Student: The target is a DUF3906 domain-containing protein: MNLYRFEVTLKGNEVIHVVIAAENDEDAFRLVDVEIEKHFLKLPEIQDISLYEKKKIRKGNGFVLSRLETA

The starting antibody Fv, with its heavy chain (HC) and light chain (LC) each numbered sequentially, is: VH: EVQLQQSGTVLARPGTSVKMSCKASGYTFTDYNIHWVKQRPGQGLEWIGSINTKNGEANYKQKFKGKAKLTAVTSASTAYMEVNSLTNEDSAVYYCTRLGYNSKLDYWGQGTLVTVSA VL: DIQMTQTTSSLSASLGDRVTIGCRASQDIWRQVNWYQQKPDGAVRLLIYYATSLGSGVPSRFSGSGSGTHFSLTISNLEQEDIGTYFCHQRFTKPRTFGSGTKLEIK

Computed backbone of the complex, before any changes:
């Protein structure tokens, strides 16, 4: 079981990060679409999905969610 | 019809800079990022970076940070790349391409040849 | 970074042949591969996305296959216009990387 963080580009140049718990990479990529559908009232066009980070799920693991060099 | 028209061939001297253009037509410029790709003579394709055409944010492969500068002018539907401190290693064809649906680089410019010589 | 390896740098074939071009990823990337064609004049276009899906306007004689670490591009009934260099491209993680290319020539 792994924790995945994806960088997702939506039409109109919106970039979001989606975090998924999944057993393998294939399921994680598929679940990105599912989580986006749950989150948005109107399903956006997904241009790009890129795996950003992957970690095993265990005590003490996590991600820092920040924008590098935010103005 | 989607088109990306790139500026013409550049012959440059070492130590100078070159700024090249990529003019988009046939779609809403601010809906899609523009990516830039380098190809040295007889070699493969190398990703340089991308520009968010709506807000102007650029992302670079680490080796090109400080070497390339990506900008976009929305009123002209044009993306630009400037490459500074030119050396022989910068002699290449540079392509612009559009990031479309499902991670496709779906439209490509014709390329801009940059030749750096003393 | 993920390395994409195209072991065959050039390939010669006859018109009408069935040609297969291979590509290997340095790690499991599932189906996160696109294929691009570069014509001799330098023009680049998308052929295949998501390992197997045909790009817009691409002739059906082009097909893609593979998953995991091994991927193939197949051209059936080779035509003169198919001369060029073929690149695989991983879309799994950043930075995006291309294979070194396989140049296709007609004998």

Tutor: All the complexes are computer models, so structures and binding outcomes alike are predictions, not measurements.

Student: Would T to A at LC position 93 be a predicted gain or loss for binding?

Tutor: A loss. In CDR-L3, T93 hydrogen-bonds to the backbone of target L51, while alanine only grazes S50 and L51. The smaller side chain probably fits this strand less snugly. The starting design remains the running best.

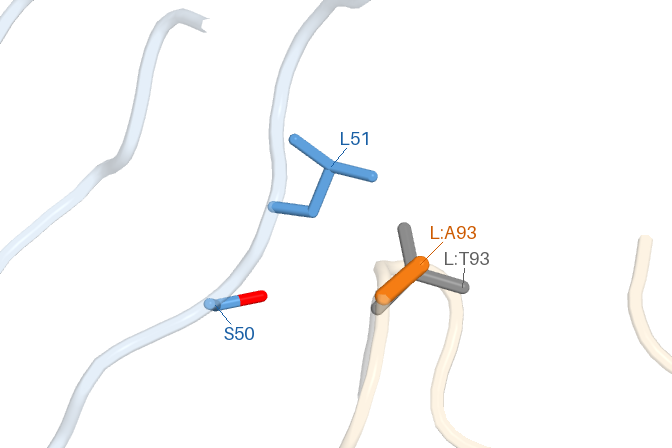
T to A at LC position 93 beside target S50 and L51, with the old side chain gray, the new one orange and target residues blue. Throughout, dashed lines are the polar contacts of just the one model drawn; the text follows the consensus of the predictions, so the two can differ.

Student: Do D to E at HC position 31 and Y to A at HC position 101 together weaken predicted binding?

Tutor: No, they strengthen it. In CDR-H1, E31 keeps aspartate's backbone hydrogen bonds to target G12 and Q47, and its longer side chain adds a salt bridge to K11. In CDR-H3, alanine gives up tyrosine's packing against target E45. Neither mutation can be credited alone, and both enter the running best.

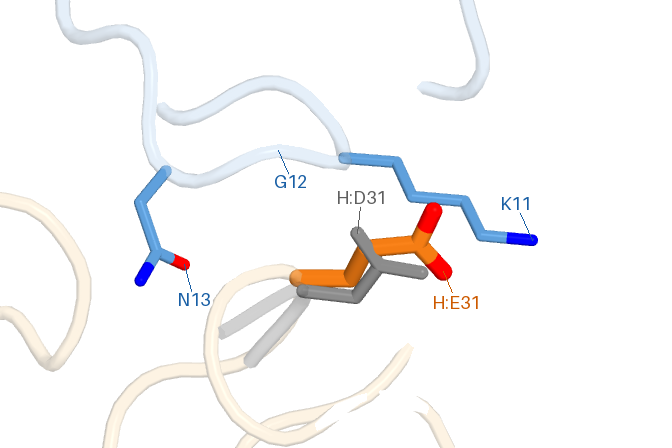
D to E at HC position 31, near target K11, G12 and N13.

Student: Is the variant with R to I at LC position 96 predicted to be the better binder?

Tutor: No, it is predicted to be far worse. R96 in CDR-L3 forms a salt bridge with target D48, which isoleucine cannot supply. The variant has no reliable modelled pose, suggesting that this charge pair anchors the complex.

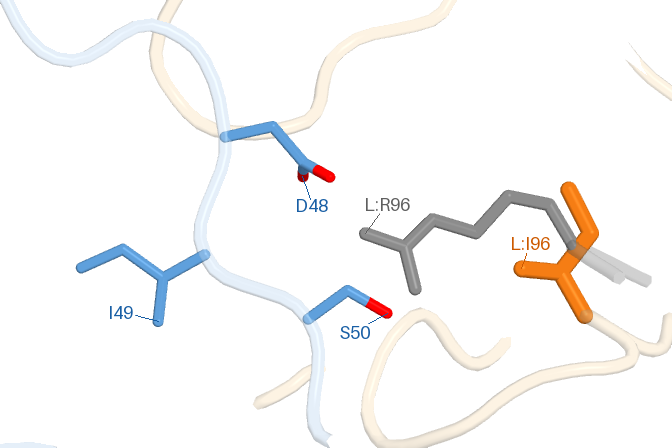
R to I at LC position 96, near target D48, I49 and S50.

Student: What consequence does F to D at LC position 92 have for predicted binding?

Tutor: It becomes much weaker. This CDR-L3 phenylalanine rests against target D25, F29 and L51, and hydrogen-bonds to L51 backbone to backbone. With aspartate, the antibody cannot be placed with confidence. A small acid probably suits neither the hydrophobic residues nor the negative D25.

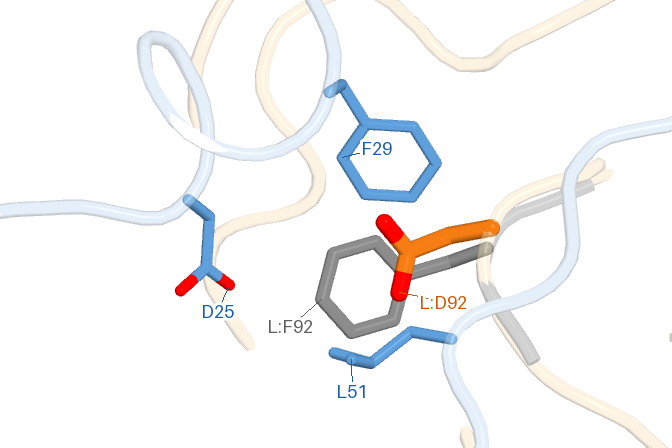
F to D at LC position 92, near target D25, F29 and L51.

Student: Would F to I at that position be a gain or a loss in the model?

Tutor: A loss, though a milder one. Isoleucine retains the backbone bond and the contact with target F29, but no longer packs against D25 or L51. Hydrophobicity alone seems insufficient without the ring's breadth.

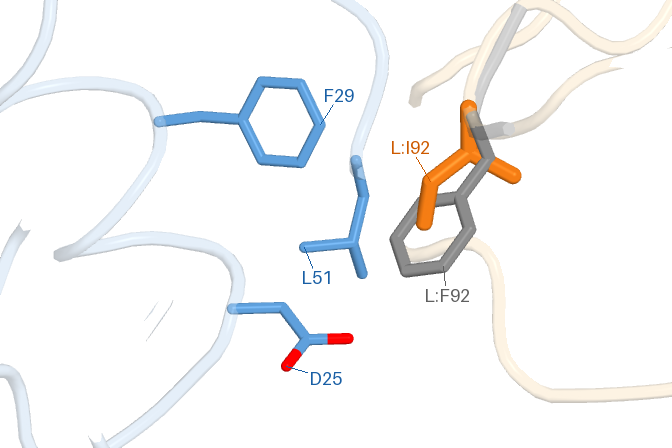
F to I at LC position 92, near target D25, F29 and L51.

Student: Does L to Y at HC position 99 weaken predicted binding?

Tutor: Yes, greatly. L99 in CDR-H3 lies against target D48, the partner of LC R96. Tyrosine yields no dependable pose, perhaps because its ring crowds that site.

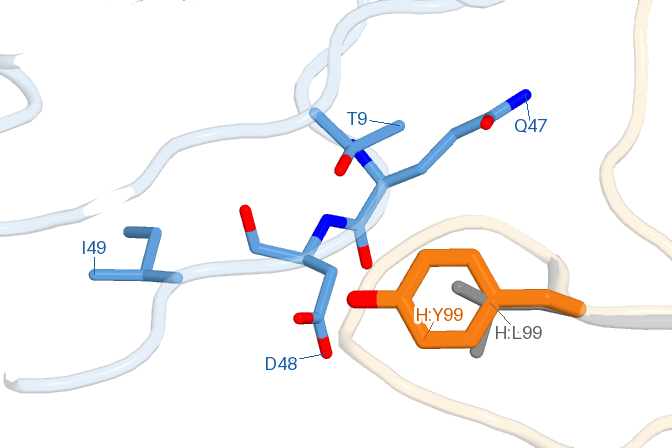
L to Y at HC position 99, laid onto the earlier design's pose, near target T9, Q47, D48 and I49.

Student: Is the variant with E to D at HC position 31 and G to D at HC position 100 predicted to bind better?

Tutor: No, it is predicted to be comparable. D31 loses the salt bridge to target K11 but keeps its packing and backbone bonds. D100 replaces a glycine that skims target Q47, and puts negative charge near E45. Both look unfavorable, so the contacts don't explain the tie, and they caution against calling the K11 bridge essential. The running best keeps E31 and G100.

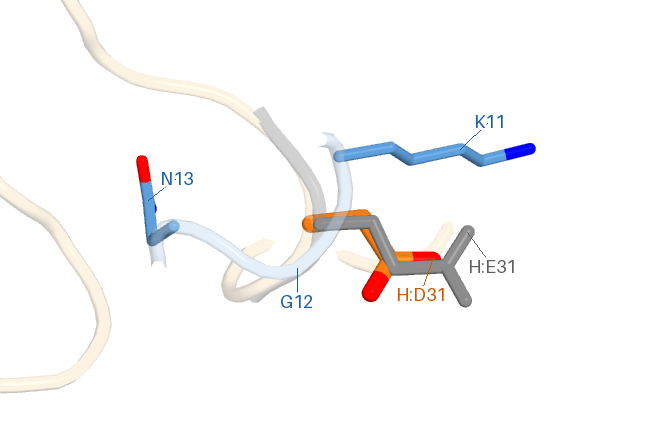
E to D at HC position 31, near target K11, G12 and N13.

Student: What does L to F at HC position 99 do to predicted binding?

Tutor: It becomes far weaker, again with no trustworthy pose to replace leucine's fit against target D48. Phenylalanine lacks tyrosine's hydroxyl, so aromatic bulk is the likely problem in both.

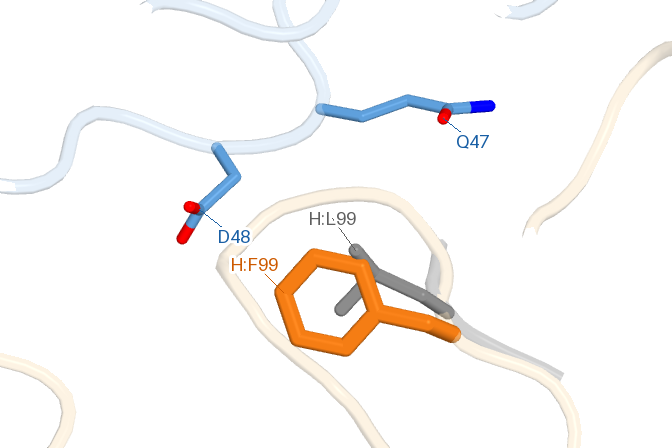
L to F at HC position 99, near target Q47 and D48.

Student: Would Y to F at HC position 32 be an expected gain or loss?

Tutor: Neither one. Both rings pack against target K11 and Q47, although a backbone hydrogen bond to N13 disappears. The hydroxyl seems dispensable at this CDR-H1 position. Y32 stays.

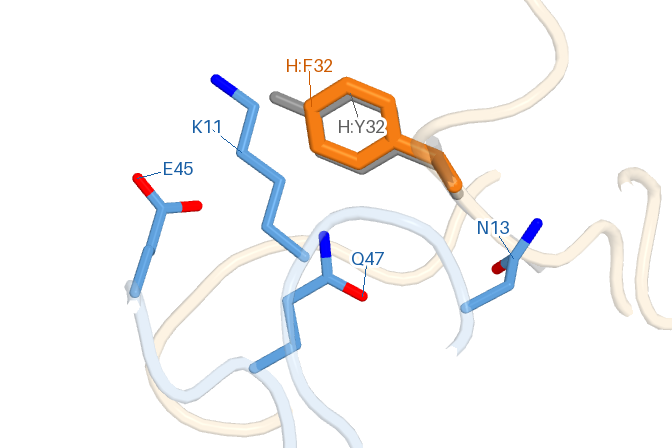
Y to F at HC position 32, near target K11, N13, E45 and Q47.

Student: Does S to G at HC position 103 weaken binding in the model?

Tutor: Yes, it does. Glycine preserves the backbone pairing with target Q47 but loses serine's hydrogen bond to D48, and some contacts elsewhere slip. The hydroxyl probably helps satisfy that carboxylate, and glycine may also loosen CDR-H3.

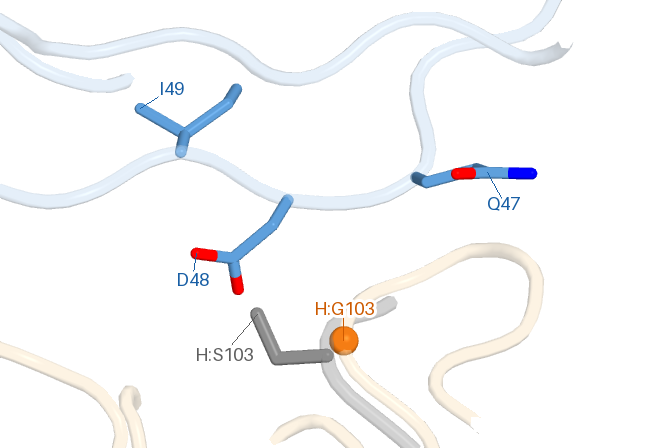
S to G at HC position 103, near target Q47, D48 and I49.

Student: Is the variant with G to F at HC position 100 and A to G at HC position 101 the better predicted binder?

Tutor: No, it is predicted to be worse. Before and after, these positions only brush the target around E45 to Q47, so the ring gains no packing. Meanwhile HC E31 loses packing against target G12, and HC Y32 against K11. The loop may shift, but neither mutation can be singled out.

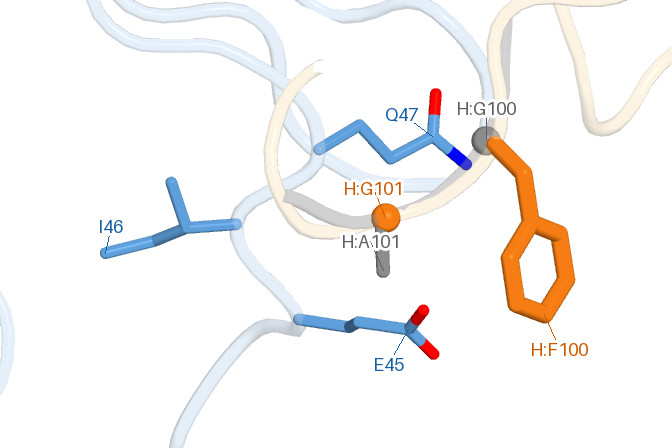
G to F at HC position 100 and A to G at HC position 101, near target E45, I46 and Q47.

Student: What consequence does K to D at LC position 94 have for modelled binding?

Tutor: It becomes weaker. K94 in CDR-L3 forms a salt bridge with target E7 and leans on S50. Aspartate instead brings a like charge close to E7, probably turning attraction into repulsion. The bridge from HC E31 to target K11 also goes.

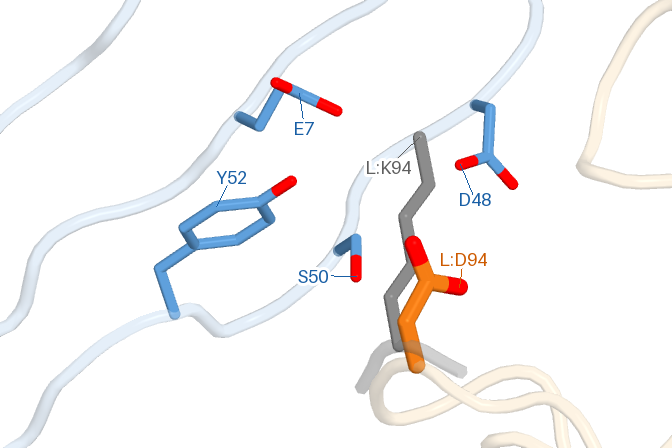
K to D at LC position 94, near target E7, D48, S50 and Y52.

Student: Would F to G at LC position 92 be a predicted gain or loss?

Tutor: A large loss, with no convincing pose. Glycine leaves no side chain to cover target D25, F29 and L51. Together with aspartate and isoleucine, it points to a need for a large hydrophobic group.

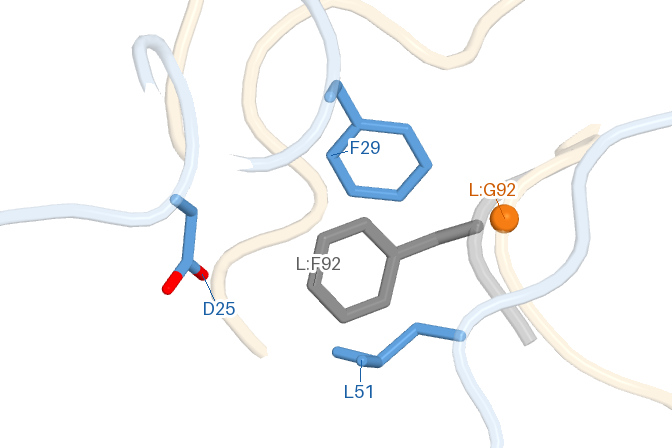
F to G at LC position 92, near target D25, F29 and L51.

Student: Does T to V at HC position 30 weaken predicted binding?

Tutor: No, it looks unaffected. This CDR-H1 residue hydrogen-bonds to target N13 through its backbone, which the similarly shaped valine does too. T30 is retained.

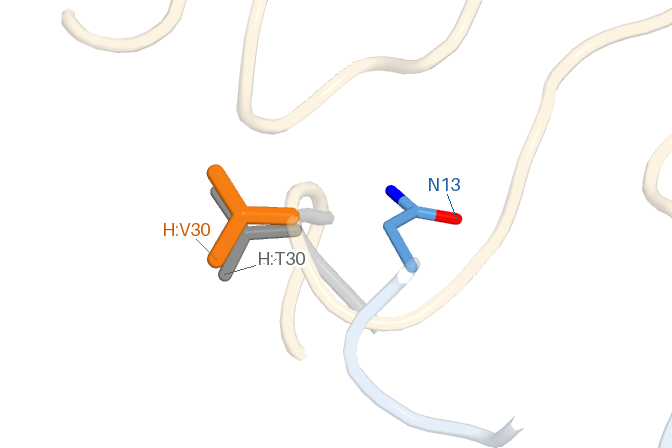
T to V at HC position 30, near target N13.

Student: Is the variant with N to R at HC position 33 predicted to be the better binder?

Tutor: Yes, it is predicted to be far better. Asparagine in this CDR-H1 position already hydrogen-bonds to target N13. Arginine packs along N13 and bonds to its backbone, while HC T53 gains a backbone hydrogen bond to the same residue. The long side chain plausibly seats N13 more firmly between the HC loops. R33 joins the running best.

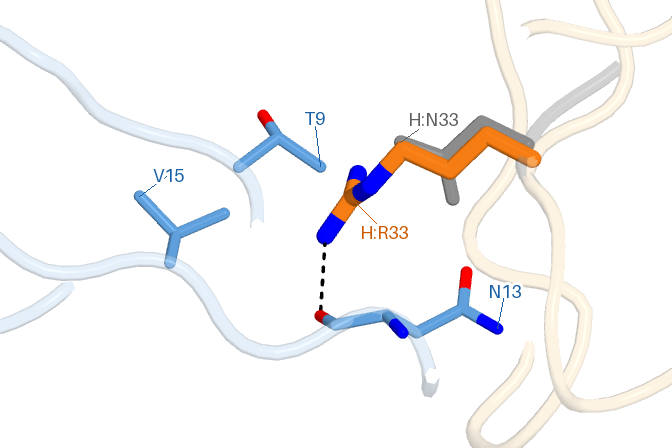
N to R at HC position 33, near target T9, N13 and V15.

Student: What consequence does T to V at LC position 93 have for predicted binding?

Tutor: Essentially none. In the running best, T93 now only grazes target S50 and L51. Valine packs against L51, while HC N52 loses a hydrogen bond to the backbone of target N13. Given the loss with alanine, branched bulk may matter more here than the hydroxyl. T93 stays.

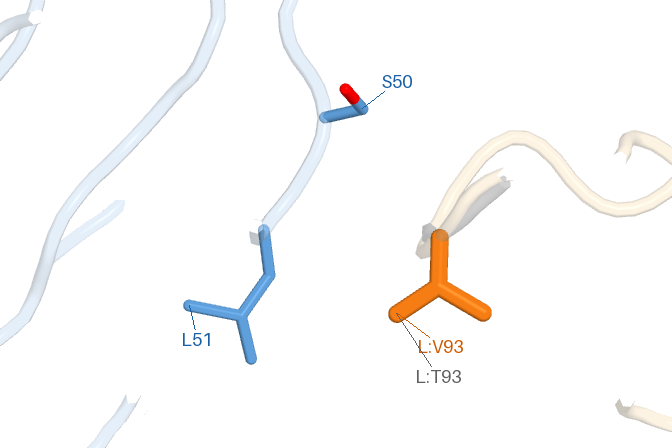
T to V at LC position 93, near target S50 and L51.

Student: Would N to F at HC position 59 be a gain or a loss in the model?

Tutor: A gain. In CDR-H2, asparagine contacts target A71, while phenylalanine spans both E69 and A71. HC R33 also gains a salt bridge to E69 and a hydrogen bond to N13, and framework HC W47 meets A71. The ring probably offers the target's C-terminal tail a surface to settle on. F59 is carried forward.

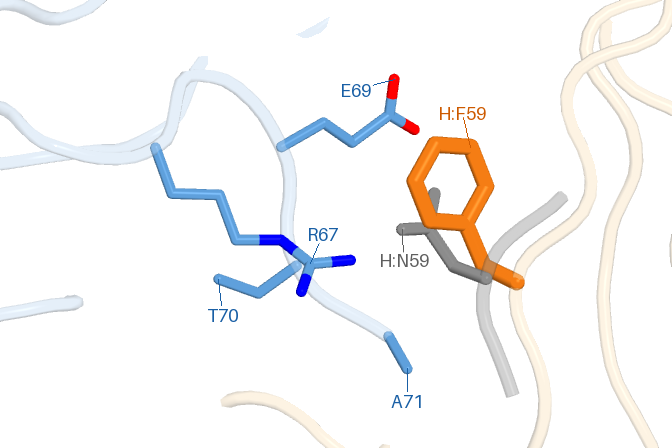
N to F at HC position 59, near target R67, E69, T70 and A71.

Student: Which design comes out best overall?

Tutor: The one with HC E31, R33, F59 and A101 and an unchanged LC. It has a confidently modelled interface and is predicted to bind far better than the start: VH: EVQLQQSGTVLARPGTSVKMSCKASGYTFTEYRIHWVKQRPGQGLEWIGSINTKNGEAFYKQKFKGKAKLTAVTSASTAYMEVNSLTNEDSAVYYCTRLGANSKLDYWGQGTLVTVSA VL: DIQMTQTTSSLSASLGDRVTIGCRASQDIWRQVNWYQQKPDGAVRLLIYYATSLGSGVPSRFSGSGSGTHFSLTISNLEQEDIGTYFCHQRFTKPRTFGSGTKLEIK

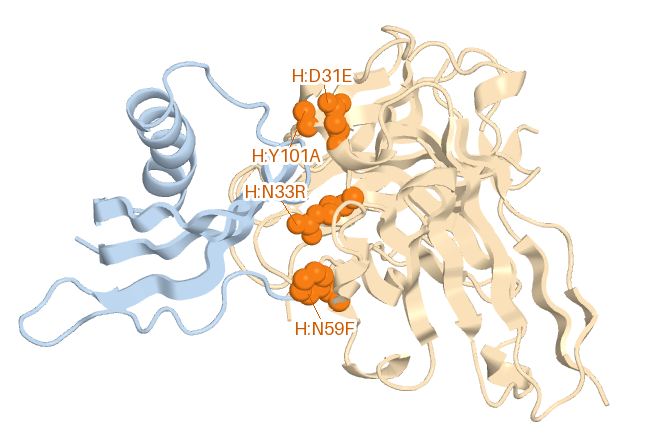
The whole final complex, with the target pale blue, the binder pale orange and side chains that differ from the start as orange spheres.

Student: What does this target want from a binder?

Tutor: The predictions favor positive side chains facing its acids: LC R96 at D48, LC K94 at E7 and HC R33 at E69, with R33 also holding N13. Around target D48 they favor leucine at HC position 99 and the hydroxyl of HC S103, whose backbone pairs with Q47. Aromatic rings suit LC position 92, against target F29 and L51, and HC position 59, against the tail.

HC positions 30 and 32 and LC position 93 tolerate similarly shaped replacements, while HC E31 and A101 are supported only as a pair. The predictions argue against rings at HC position 99, acids at LC positions 92 and 94, losing the charge at LC position 96, and shrinking LC F92, LC T93 or HC S103.